# Antibody Fv substitutions against a bacterial DUF4440 domain-containing protein

Target: MYGDQRTIEGVFQNFKTSYLYKDTIAYGRLLSPDFVFIYRNYDKGVDASWGRDQDMISTAGLFNASQALELVWNDIIVSSGDSSLMDISRGFNLTITFNPYDIIRLQGRVNVRIRRDSTDIWRIIRWRDESNY

Starting design, with heavy and light chains each numbered sequentially: VH: DVQLQESGPSLVKPSQTLSLTCSVTGDSIANKEWSWIRKFPGNRLEYMGYVKYEEYPNYNPSLKSRISITRDTSKNQYYLDLNSVTTEDTATYYCANLSKGYWGQGTLVTVSA VL: DIVLTQSPATLSVTPGNSVSLSCRASQSVINDLHWYQQKSHESPRLLIKYTSTLASGIPSRFSGSGSGTDFTLSINSVETEDFGMYFCQQDLLSPYTFGGGTKLEIK

All structures and effects of sequence changes described here are computed predictions, not measurements.

## Heavy K52->H and N58->D

Heavy K52 hydrogen-bonds to target S89 and packs against target E130, forming a salt bridge. Heavy N58 only grazes target R40 and D47.

Of the two, the working design is by far the better predicted binder, and it stays. The mutant cannot be placed reliably on the target. Losing the lysine's charge may matter, but the two substitutions cannot be judged separately.

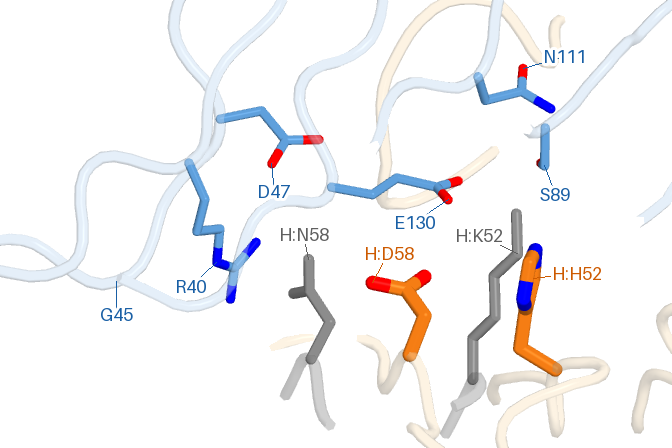
Heavy K52->H and N58->D near target R40, D47, S89 and E130, with old side chains gray, new ones orange and target residues blue. In every panel, a dashed line is a polar contact in that particular model; the description keeps to bonds found in a majority of the models.

## Heavy E33->H

Heavy E33 lies close to target E130, pairing two negative charges.

With histidine, the mutant is expected to fall far short of the working design and is dropped. No dependable binding geometry emerges. The contacts do not explain this, since removing a repulsion should help.

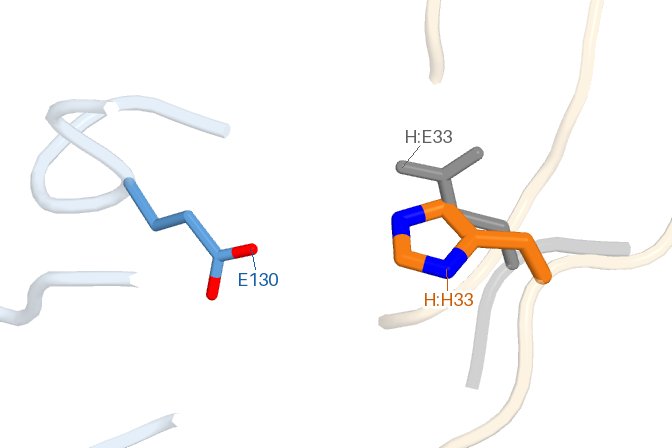
Heavy E33->H beside target E130.

## Heavy K52->R

Arginine keeps the positive charge with which heavy K52 meets target E130 and S89.

Predicted affinity turns out much lower, so lysine stays. The mutant's placement is uncertain. Charge alone seems insufficient, and the site may need lysine's compact, flexible tip.

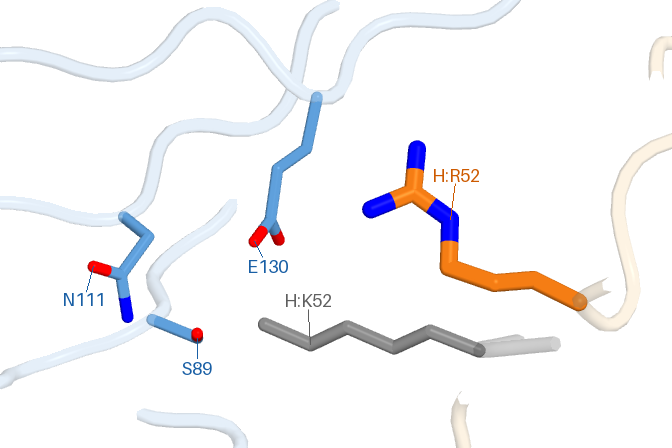
Heavy K52->R with target S89, N111 and E130.

## Light N31->D

Light N31, in CDR-L1, makes only glancing contact with target R113.

The mutant is predicted to bind much more strongly and becomes the working design. Light D31 forms a salt bridge with target R126, and light I30 now packs against that arginine too. Among these target arginines, an added negative charge apparently outweighs repulsion from nearby target D34.

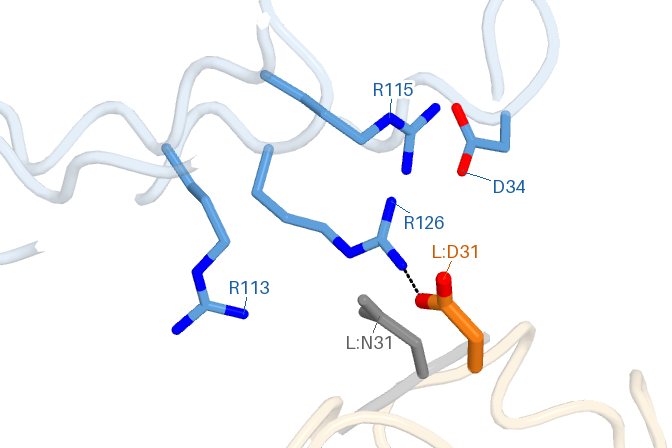
Light N31->D among target D34, R113, R115 and R126.

## Heavy K100->T

Heavy K100, in CDR-H3, just brushes target S80.

Neither design is clearly the better predicted binder, and lysine is retained. Threonine makes no lasting target contact, suggesting that this position contributes little.

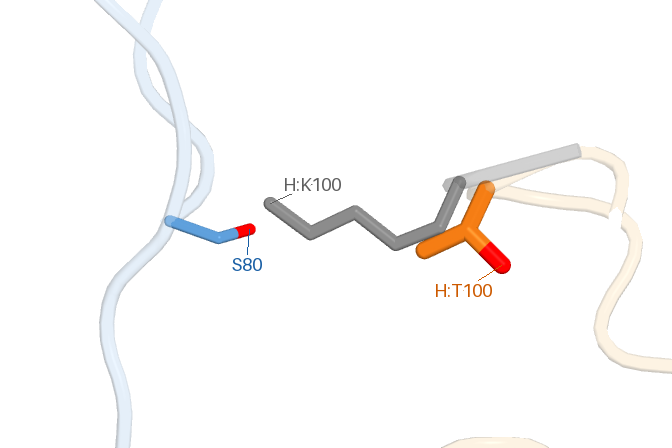
Heavy K100->T near target S80.

## Heavy Y53->H and light I30->M

Heavy Y53 packs against target I77, S89, R109 and E130, and hydrogen-bonds to S89 and E130. Light I30 rests on target V36 and R126.

The mutant is expected to trail the working design badly and is set aside. It has no trustworthy bound arrangement. Histidine may be too short to replace tyrosine's ring and hydroxyl, though methionine could also be responsible.

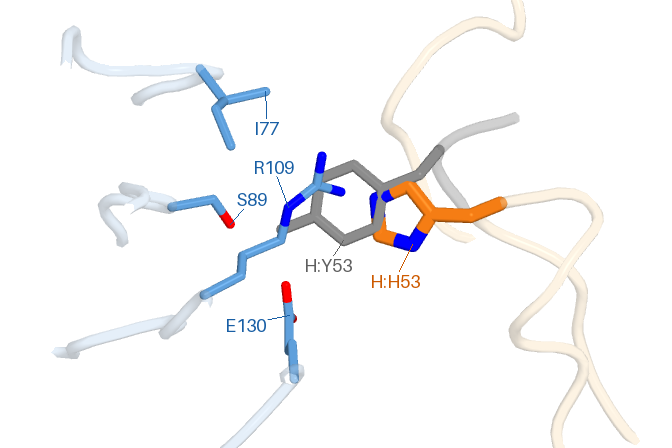
Heavy Y53->H with target I77, S89, R109 and E130.

## Light L93->I

Light L93, in CDR-L3, packs against target I38 and D47.

Computed affinity falls sharply, so leucine remains. Isoleucine keeps the contact with target D47 but loses I38, while heavy Y53 and light I30 also lose contacts. Branching nearer the backbone probably spoils the fit, despite an identical atomic composition.

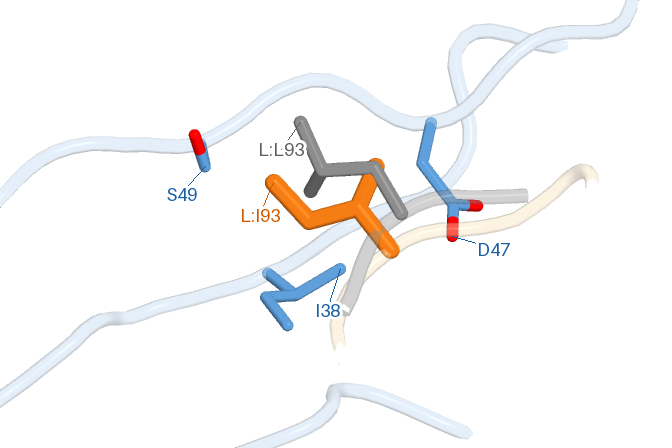
Light L93->I with target I38, D47 and S49.

## Heavy E55->D

Heavy E55, in CDR-H2, has only marginal contact with target N132.

The mutant is predicted to bind more strongly and takes over as the working design. Aspartate forms a salt bridge with target R109 and packs against N132, although heavy Y53 loses its hydrogen bond to target S89. The shorter side chain seems to position the same charge better.

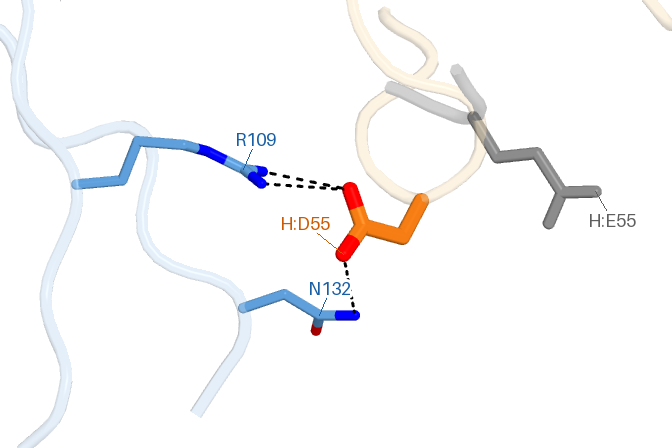
Heavy E55->D with target R109 and N132.

## Light T51->A

Light T51, in CDR-L2, has no persistent contact with the target.

Neither version has a clear predicted advantage, so the working design stands. Alanine is also out of contact, which probably explains the tolerance.

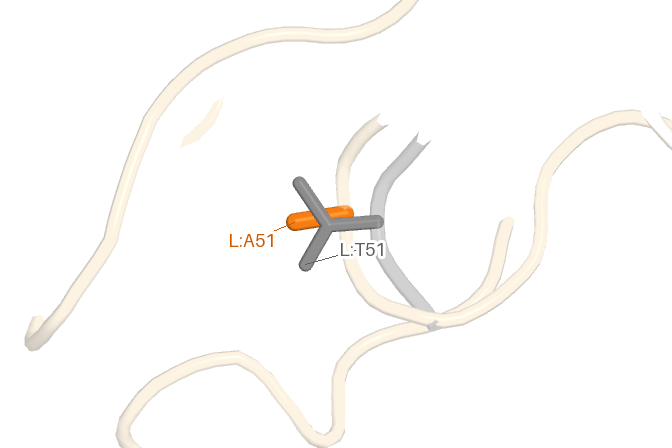
Light T51->A, with no target residue close enough to draw.

## Heavy D55->S and light D31->Y

Heavy D55 pairs with target R109 and packs against N132. Light D31 pairs with target R126, near D34.

The mutant is expected to bind far less well, and both aspartates stay. Serine merely skims target Y133, and tyrosine skims target D34 and R115. Both salt bridges vanish, a likely cause, though each one's share is unknown.

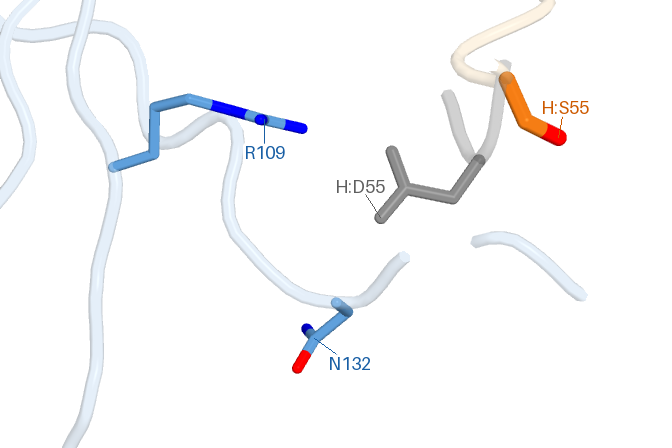
Heavy D55->S near target R109 and N132.

## Heavy K52->S and Y53->E

Both heavy residues grip target E130, with K52 also bonding to target S89 and Y53 packing against target R109.

Modelled affinity comes out far lower, and the pair is discarded. The mutant's position on the target is unresolved. Removing a positive charge and adding a negative one beside target E130 plausibly turns attraction into repulsion.

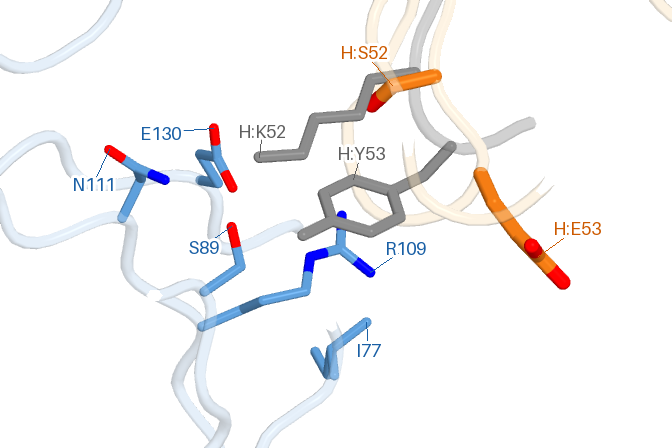
Heavy K52->S and Y53->E laid onto the earlier design's pose, near target I77, S89, R109 and E130.

## Light I30->V and T51->A

Light I30 packs against target V36 and R126, while light T51 has no steady partner.

The mutant is expected to bind more tightly, and both substitutions enter the working design. Valine packs against target D34 and R126, alanine stays out of contact, and heavy N58 gains packing against target R40. Because T51->A alone changed little, valine probably drives the gain, perhaps by letting the loop settle differently.

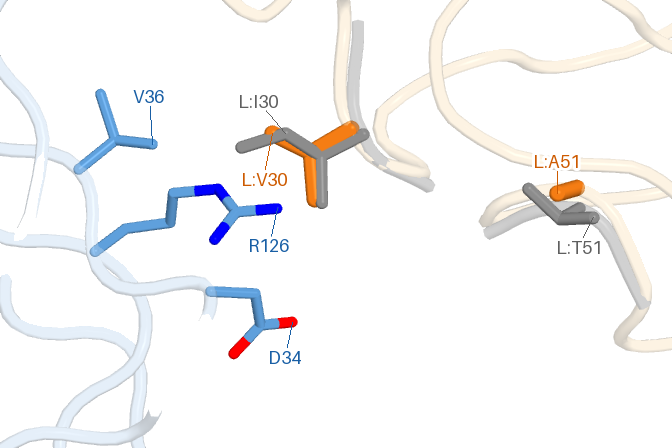
Light I30->V and T51->A, shown with target D34, V36 and R126.

## Heavy Y59->L

Heavy Y59 lies at the interface's edge, scarcely reaching target G45.

The two designs are about even as predicted binders, and tyrosine is kept. Leucine is equally peripheral, so the ring seems unimportant. Heavy Y56 gains contact with target S131 without evident benefit.

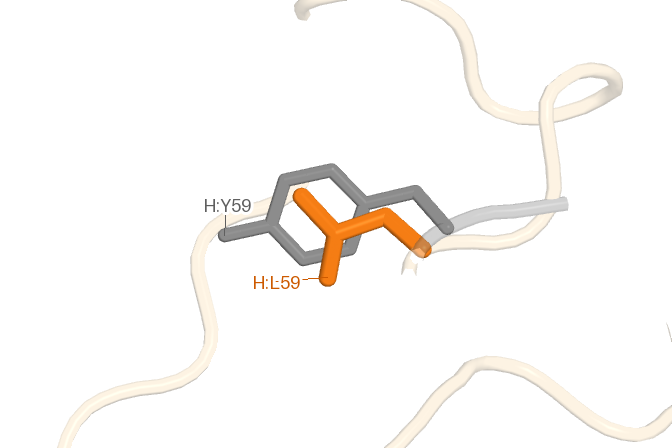
Heavy Y59->L, with no target residue near enough to show.

## Heavy N58->Y and light D32->Y

Heavy N58 packs against target R40. Light D32 forms salt bridges with target R113 and R126.

The mutant is expected to fall well below the working design and is not kept. No credible complex emerges. Losing the acid between two arginines is a plausible cause, but crowding by either tyrosine could contribute.

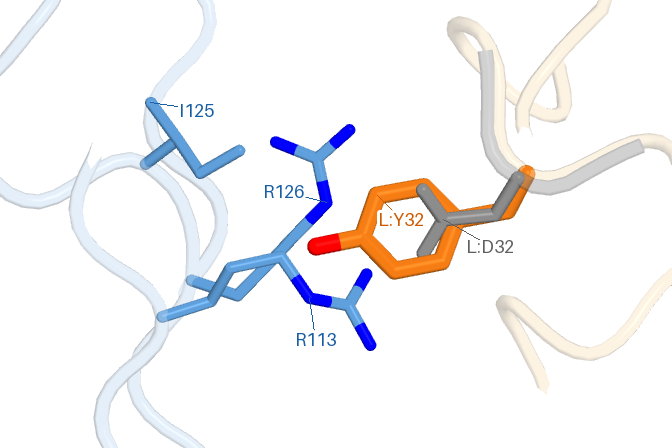
Light D32->Y laid onto the earlier design's pose, near target R113, I125 and R126.

## Light Y50->F

Light Y50 packs against target L85 and R113 and hydrogen-bonds to R113.

Predicted affinity is essentially unchanged, and tyrosine stays. Phenylalanine keeps both packing contacts without the hydrogen bond, so the hydroxyl appears dispensable.

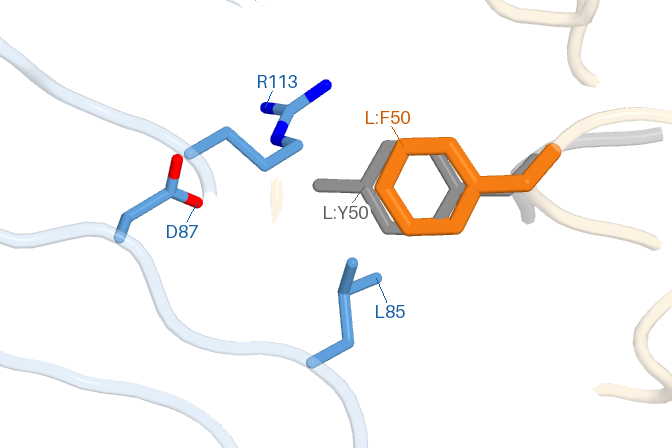
Light Y50->F with target L85, D87 and R113.

## Light D31->E and L93->P

Light D31 pairs with target R126, close to D34. Light L93 packs against target I38 and D47.

The mutant is predicted to bind much more weakly, leaving the working design in place. Glutamate pairs with target R115 instead, still near D34. Proline hardly reaches target D47 and, like isoleucine, loses I38. Either the switched salt bridge or the lost packing could be responsible.

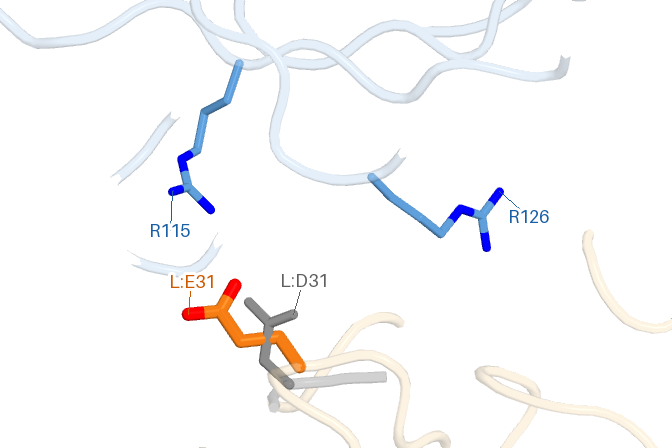
Light D31->E with target R115 and R126.

## The final design and what the target favors

The best design carries heavy E55->D and light I30->V, N31->D and T51->A. It is predicted to bind far better than the starting design, with a confidently modelled interface.

Final design: VH: DVQLQESGPSLVKPSQTLSLTCSVTGDSIANKEWSWIRKFPGNRLEYMGYVKYEDYPNYNPSLKSRISITRDTSKNQYYLDLNSVTTEDTATYYCANLSKGYWGQGTLVTVSA VL: DIVLTQSPATLSVTPGNSVSLSCRASQSVVDDLHWYQQKSHESPRLLIKYASTLASGIPSRFSGSGSGTDFTLSINSVETEDFGMYFCQQDLLSPYTFGGGTKLEIK

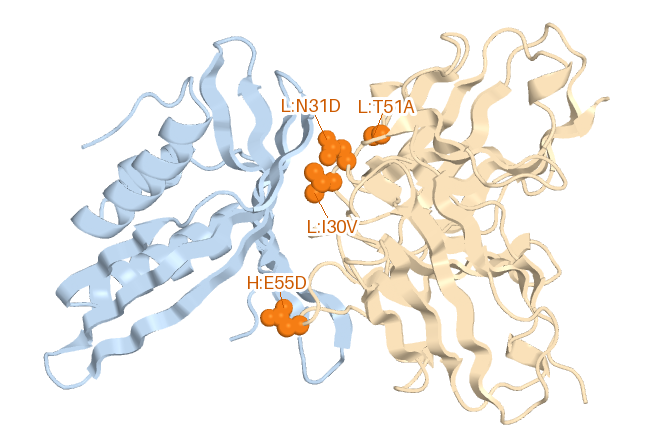
The final complex, with target pale blue, binder pale orange and side chains differing from the start as orange spheres.

The predictions favor short acids facing the target's arginines: heavy D55 at R109, light D31 at R126, and light D32 at R113 and R126. Around target E130, they favor lysine at heavy 52 and keeping heavy Y53 and E33, the latter despite its charge. Evidence for heavy Y53 and light D32 comes only from paired substitutions.

Nonpolar shape also appears to matter: leucine at light 93 against target I38, probably valine at light 30, and an aromatic ring at light 50 against target L85 and R113. CDR-L3 backbone hydrogen bonds to target D47 and R128 further support the modelled interface. Heavy 59, heavy 100 and light 51 tolerate the substitutions tried.

The predictions argue against removing the salt bridges or assuming that similar residues are interchangeable, especially arginine for heavy K52 or isoleucine for light L93.